Shaping a nanobody against a Spirochaetaceae PAS fold-4 protein

The starting design is a nanobody (VHH) that sits with its three CDR loops and part of its framework against a PAS fold-4 domain-containing protein from Spirochaetaceae. All structures and outcomes here are computed, so any verdict on binding describes a predicted interface that no experiment has tested.

The target, possibly a single domain of the protein: MDMSSDLQNEIVHVLQEENTIVFIMSHTGEYLSLLGGTNRALYSDGSVLIGKSYPDVLIKEKADYFQSLLEKVVRTEQALEIEYELSSSDFIEQMTEGPSSIQRFKGNLYPLEIDPADIQHKVVWVVHNITDKKNKPKRIPD

The starting binder: QVQLVESGGGLVQAEGSLRLSCLVSGDIPNVYSMGWYRQAPGKQREFVARIILDILTDYADSVRGRFTISKDNSKKTLYLQMGSLQPEDTAVYYCRLRSNNAYWGQGTQVTVSS

Structure prediction before any mutation:
Amino acid sequence: MDMSSDLQNEIVHVLQEENTIVFIMSHTGEYLSLLGGTNRALYSDGSVLIGKSYPDVLIKEKADYFQSLLEKVVRTEQALEIEYELSSSDFIEQMTEGPSSIQRFKGNLYPLEIDPADIQHKVVWVVHNITDKKNKPKRIPD
Amino acid sequence: QVQLVESGGGLVQAEGSLRLSCLVSGDIPNVYSMGWYRQAPGKQREFVARIILDILTDYADSVRGRFTISKDNSKKTLYLQMGSLQPEDTAVYYCRLRSNNAYWGQGTQVTVSS
């Protein structure tokens, strides 16, 4: 059986489209690592986030909200799918690159390491930018 | 029925190598994490290595650089290549798959002599 074939193909396809970023988060909201998110029309440079936590990066309202999602995923041990918006005004420090307008995202959060032996619980947070799907220019047929 | 069967454990001298295998039988939909854990006598089970979403590898600090996780989808098998083994690596090693549920193997003993 190829248990992960469909999921693997979806992840590779999404990363190649540059509209996805994957974060590994600690359960306390620290950014531990990332993949993707290199298209500056869609994302700020996420590498500056590594080693920081939500309160260091986001205004209090958004930091508390994101932390609550991590806590829910850890507590329930179930994956969570959400949609949310971010703009430059949601960040404590001005990002030098990335989109300037409000961006809409789909997030899929997956719990890792909810065992008693794993004292640092982690959450995988897959982010897909979905802001302008309806507003993309249509190709004019012949 | 889903079953995970570990193999490849045994007795090895320090600085030696072993390759563990975990054969998966049955179908598990939406697996997002595959990994290895270990439990030494009198200790809590601890994380060793995992593959997340088929693209990310993660290792415990104690094994980073010495162990390599990999998989072969055609054989439905998860591997752990263990090198530069030390006596503190002695443990029962378990494979684990994570979807909506966690699935565990029964474990394979690795003993590293000095």
């Amino acid at each position: 059986m190829d248990m992960s074939s469909d999921l693997q193909n979806e992840i590779v396809h999404v990363l190649q489209e540059e509209n996805t970023i994957v974060f590994i988060m600690s359960h306390t909201g620290e950014y531990l690592s990332l993949l993707g998110g290199t298209n500056r029309a869609l994302y700020s440079d996420g590498s500056v986030l590594i080693g920081k936590s939500y309160p260091d990066v986001l205004i209090k309202e958004k930091a508390d909200y994101f932390q609550s999602l991590l806590e829910k995923v850890v507590r329930t041990e179930q994956a969570l799918e959400i949609e949310y918006e971010l703009s430059s005004s949601d960040f404590i420090e001005q990002m030098t690159e990335g989109p300037s307008s409000i961006q809409r995202f789909k997030g899929n959060l997956y719990p890792l390491e909810i065992d008693p032996a794993d004292i640092q619980h982690k959450v995988v947070w897959v982010v897909h930018n979905i802001t302008d799907k309806k507003n993309k220019p249509k190709r004019i047929p012949d | 029925q889903v079953q995970l069967v570990e193999s490849g454990g045994g007795l090895v001298q320090a600085e030696g190598s072993l390759r563990l295998s975990c054969l998966v039988s049955g179908d598990i939909p939406n697996v997002y994490s595959m990994g290895w854990y270990r439990q030494a006598p009198g200790k809590q089970r601890e994380f060793v290595a995992r593959i997340i979403l088929d693209i990310l590898t993660d290792y415990a600090d104690s094994v980073r650089g010495r162990f390599t996780i990999s998989k072969d989808n055609s054989k439905k098998t998860l591997y752990l290549q263990m090198g530069s083994l030390q006596p503190e690596d002695t443990a029962v090693y378990y494979c684990r798959l994570r979807s909506n549920n966690a699935y565990w193997g029964q474990g394979t003993q690795v003993t590293v002599s000095s």

Numbering runs sequentially along each chain, without an antibody scheme. In the binder's CDR1, Y32 rests against target Y110 and P111. In CDR2, I52, L53, I55 and L56 cover a hydrophobic patch formed by target I11, L15, I24, L35, L112 and V124, while binder D58 makes a salt bridge with target K122. In CDR3, R96 pairs with target E113, and R98 hydrogen bonds to the backbone of target E77. Each step mutates the best binder so far, called the template.

What happens when Y32F and D58M are made together? The calculation disfavors the pair. Phenylalanine keeps the ring that lies on target Y110 and P111 but drops the hydroxyl, and methionine cannot form the salt bridge to target K122. No reliable pose emerges, and the cost cannot be assigned to either mutation.

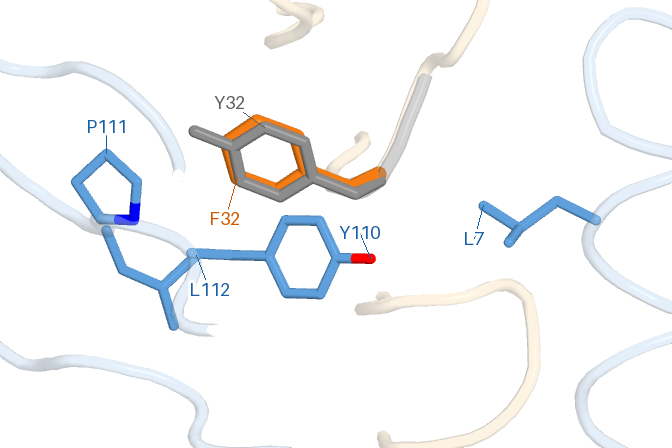
Y32F near target Y110 and P111, with the old side chain in gray, the new one in orange and target residues in blue. Each close-up shows one of several predicted models, with close polar atoms joined by dashes; the text goes by what most predictions agree on, which may be fewer bonds.

How does G26N with Y32R fare? This pair is also disfavored. Binder G26 has no lasting contact to lose, whereas arginine at 32 replaces an interface ring with a flexible, charged chain. The lost ring is the likelier cause, though the step does not isolate it and the variant's placement is uncertain.

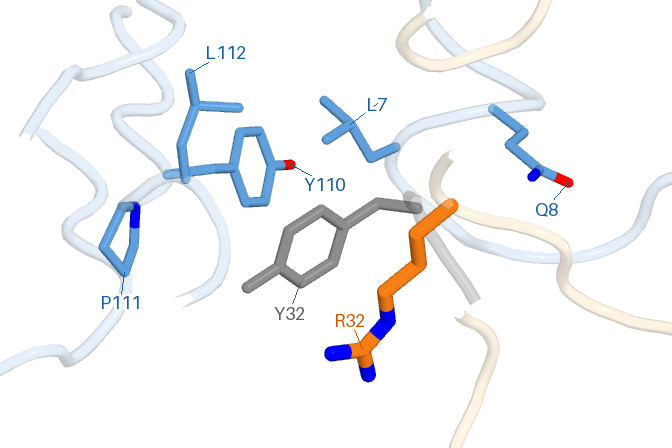
Y32R beside target Q8, Y110 and P111.

And Y32D alone? The calculation disfavors it and finds no dependable pose. Aspartate is short and costly to remove from water, so it probably makes a poor cover for the rings of target Y110 and P111.

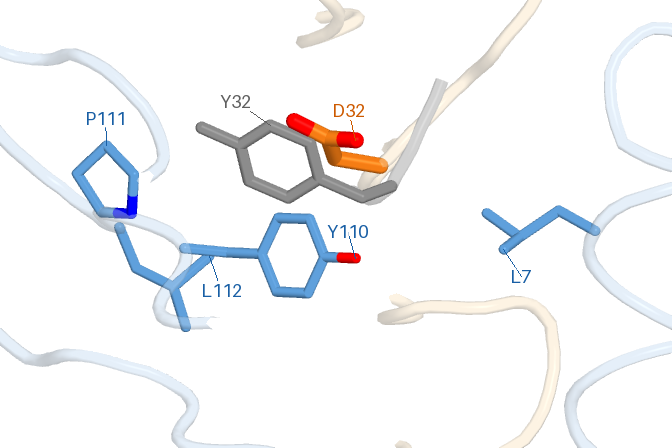
Y32D with target Y110, P111 and L112.

What does I52V do in CDR2? It comes out about even, and the template stays. The pose shifts, but valine touches target L112 and V124 as isoleucine does, which suggests that this hydrophobic spot accepts a slightly smaller branched side chain.

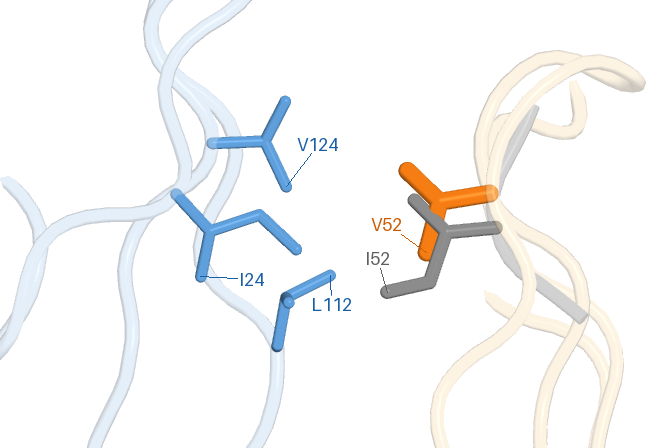
I52V among target I24, L112 and V124.

What about R98L in CDR3? It is disfavored. Arginine donates a hydrogen bond to the backbone of target E77, which a leucine side chain cannot do. That loss may be why the variant has no convincing pose.

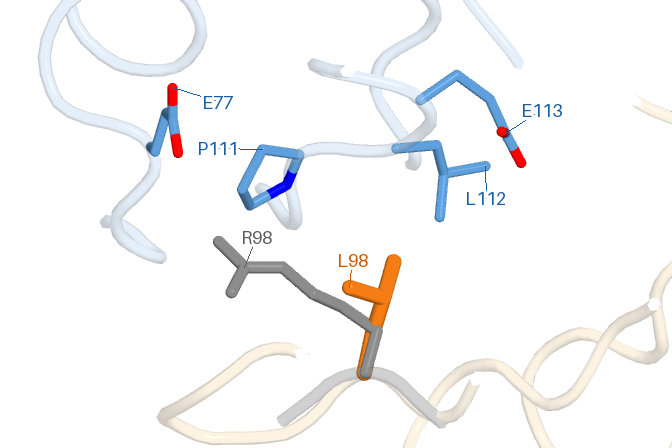
R98L near target E77 and E113.

How does the interface respond to Y32W? The calculation favors it, and it becomes the template. Tryptophan retains the contacts with target Y110 and P111, including the hydrogen bond to the P111 backbone, and also reaches target A79. As the pose shifts, binder N100 settles against target Q78 and hydrogen bonds to the A79 backbone. The larger ring seems to help both directly and by reseating the binder.

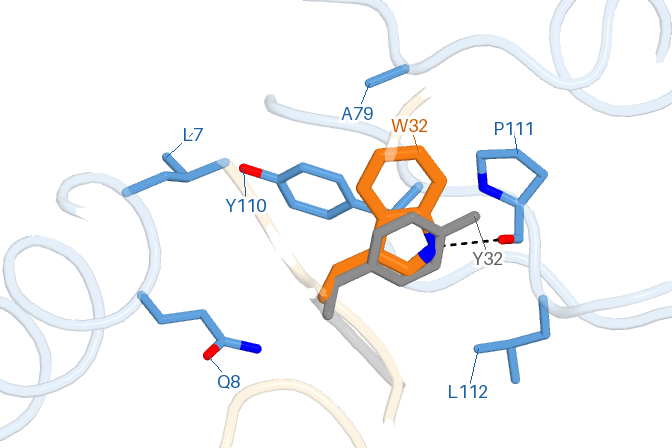
Y32W with target A79, Y110 and P111.

With W32 in place, what comes of L53P? It is strongly disfavored. In this template, binder L53 lies against target Y110. Proline has less reach, lacks a backbone NH and restricts the loop's shape, any of which could explain why no reliable pose is found.

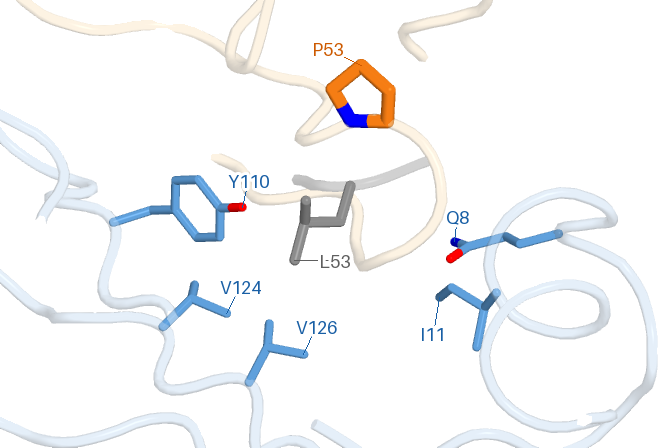
L53P near target I11, Y110 and V124.

What is the effect of N30R? The calculation is indifferent, and the mutation is not kept. Asparagine has no persistent partner, while arginine hydrogen bonds to target Y110. An added bond need not be a net gain, perhaps because fixing a long side chain in place has its own cost.

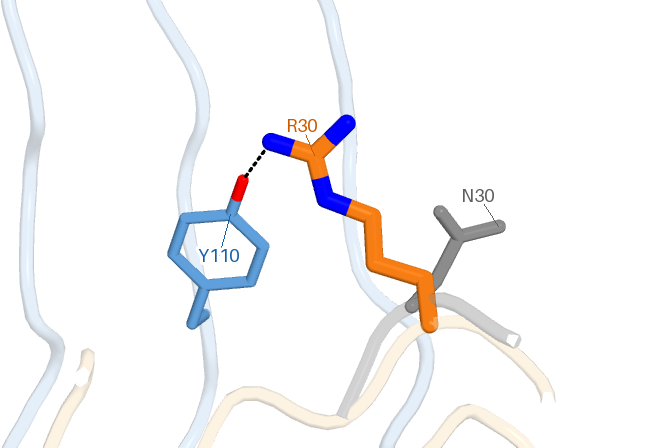
N30R beside target Y110.

Where does I55V land? About level with the template, which is retained. Isoleucine leans on target L15 and L35, whereas valine only grazes I11 and L15. The thinner contact carries no clear penalty, so this position may contribute little in this pose.

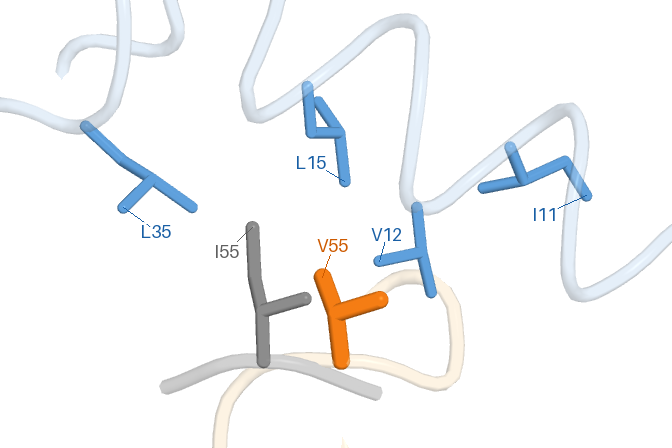
I55V with target I11, L15 and L35.

What follows from N100G? The calculation strongly disfavors it. Binder N100 touches target Q78 and bonds to the backbone of A79. Glycine removes the side chain and makes CDR3 more flexible, and either effect could account for the lack of a settled pose.

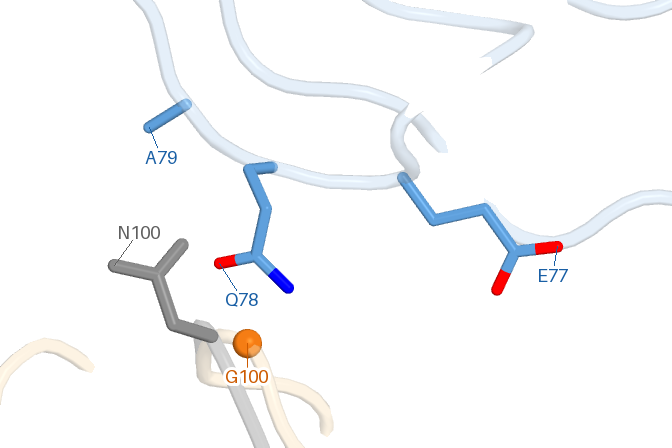
N100G near target E77, Q78 and A79.

How is S33R received? It is heavily disfavored, with no trustworthy pose. Binder S33 has no stable target contact, so a lost contact does not explain this. Arginine may be too bulky here, or unwelcome among the binder's other positive charges.

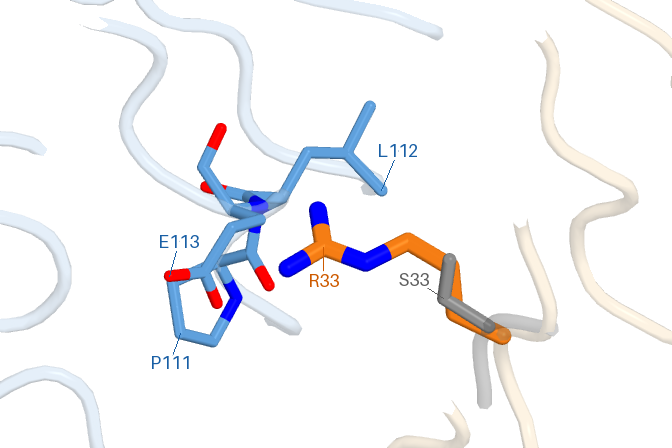
S33R beside target P111, L112 and E113.

What about R98Y? The calculation disfavors it by a wide margin. In this template, R98 engages target E77 through both a hydrogen bond to its backbone and a salt bridge. Tyrosine has neither the charge nor the flexibility of arginine, which plausibly explains why the variant cannot be placed with confidence.

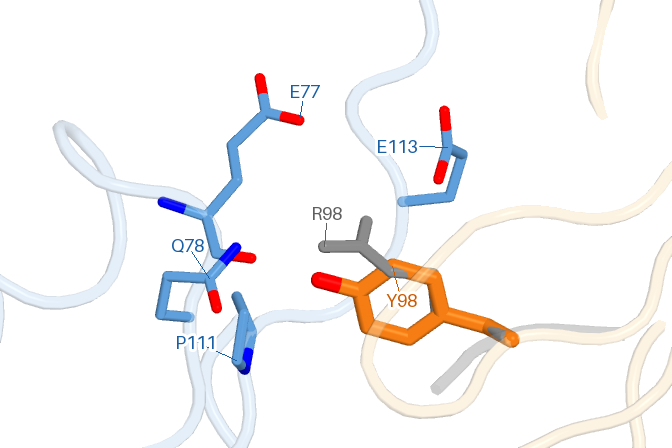
R98Y with target E77, Q78 and E113.

What does S33F bring? It is disfavored. Phenylalanine gains a contact with target E113, but the pose moves and binder Y37 loses its own contact with that residue. The ring appears to disturb more than it adds.

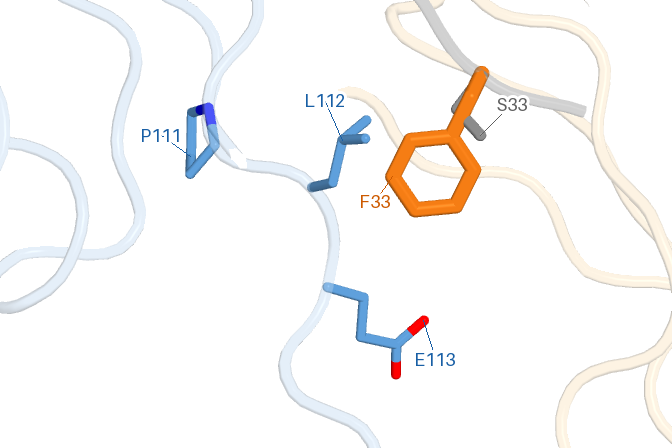
S33F near target L112 and E113.

How do I28L and V31I fare together? They are neither favored nor disfavored, so the template stands. Although the pose shifts, neither binder position holds a steady target contact before or after, as might be expected of conservative mutations outside the interface.

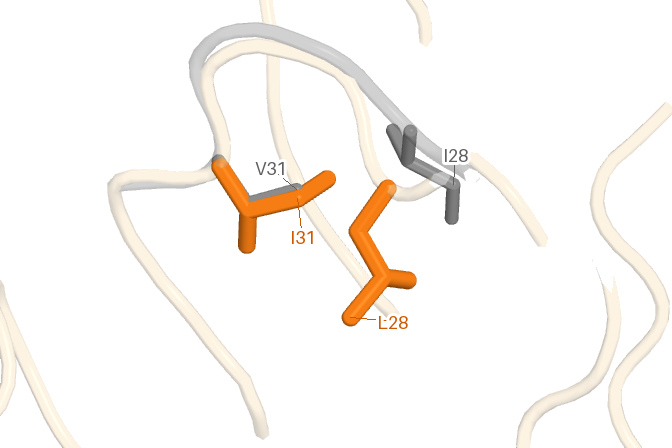
V31I and I28L, with no target residue close enough to be drawn.

What if P29T accompanies R98Y? The pair is strongly disfavored and yields no dependable pose. Binder P29 has no regular target partner, while R98 again gives up its hold on target E77. Since R98Y alone does similar damage, it is probably enough to explain the result.

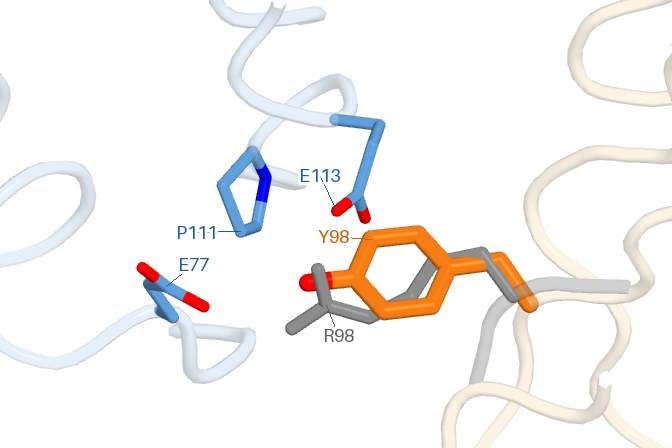
R98Y beside target E77, P111 and E113.

And P29S with S33E? The calculation favors this pair, and both mutations enter the template. In the shifted pose, S29 still makes no steady contact, but E33 lies against target L112 and hydrogen bonds to the backbone of E113. These contacts point to glutamate, which may suit this stretch of backbone better than arginine or phenylalanine does. However, no variant separates its effect from that of replacing the proline.

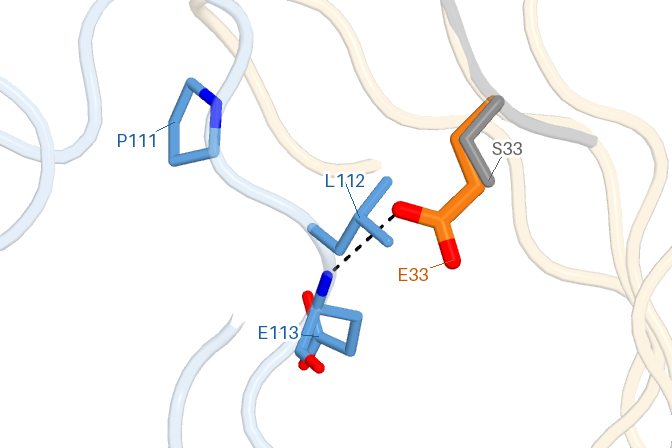
S33E with target P111, L112 and E113.

What does R96H do? It is strongly favored and is carried forward. The salt bridge to target E113 gives way to a histidine that both hydrogen bonds to E113 and rests against it. The pose adjusts, bringing binder W104 onto target E113 and binder I55 onto target L35, while N100 loses a hydrogen bond to target Q78. The compact ring may let the surfaces fit more closely, outweighing the lost charge pair.

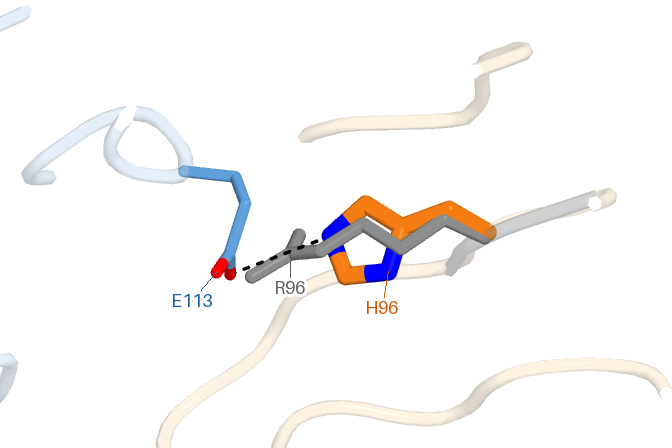
R96H beside target E113.

How does R98S fare on this template? The calculation strongly disfavors it, and no reliable pose remains. Here binder R98 forms salt bridges with target E77 and E113 and still bonds to the E77 backbone. Serine is polar, but it is uncharged and probably too short to take over that role.

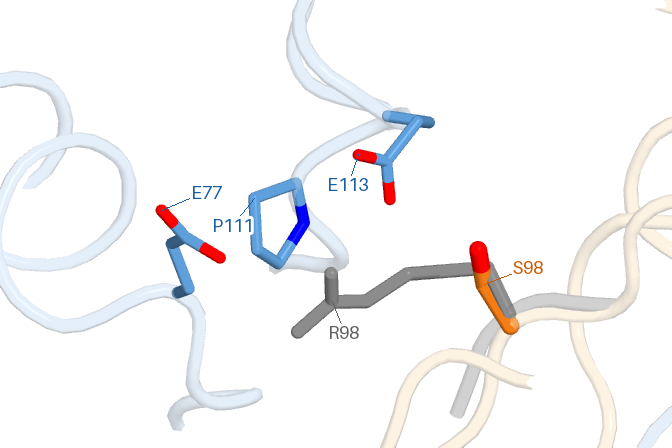
R98S near target E77, P111 and E113.

The best design overall carries P29S, Y32W, S33E and R96H. It is strongly favored over the start, and its interface is predicted with confidence.

Its sequence: QVQLVESGGGLVQAEGSLRLSCLVSGDISNVWEMGWYRQAPGKQREFVARIILDILTDYADSVRGRFTISKDNSKKTLYLQMGSLQPEDTAVYYCHLRSNNAYWGQGTQVTVSS

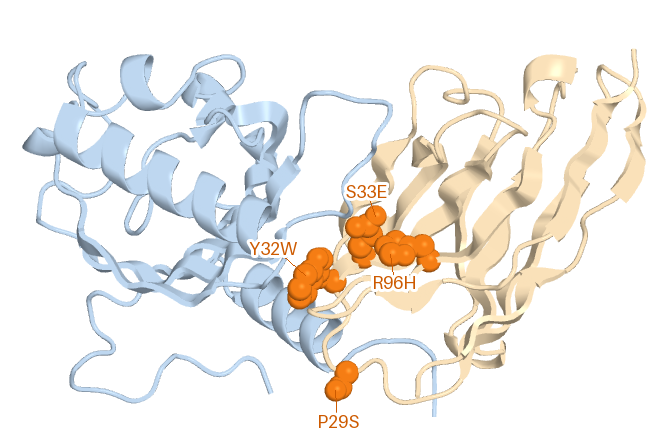
The final complex, with the target in pale blue, the binder in pale orange and the side chains that differ from the start as orange spheres.

Against this target, the predictions favor a binder that holds the stretch from Y110 to E113 together with the loop from E77 to A79. Binder position 32 does best with tryptophan, a large aromatic that spans target A79, Y110 and P111 and can donate a hydrogen bond. Position 98 calls for arginine between target E77 and E113, position 96 prefers histidine to arginine against E113, and asparagine at 100 secures target Q78 and A79. Glutamate at 33 is favored, at least alongside S29.

Around this core, the modelled interface uses hydrophobic side chains at binder positions 52, 53 and 55, with valine tolerated at 52 and 55. Binder D58 pairs with target K122, and framework residues Y37, Q44, F47 and W104 line the target loop from E113 to P116. The predictions argue against a charged residue at 32, arginine or phenylalanine at 33, proline at 53, glycine at 100, and trading the long, positive side chain at 98 for a neutral one.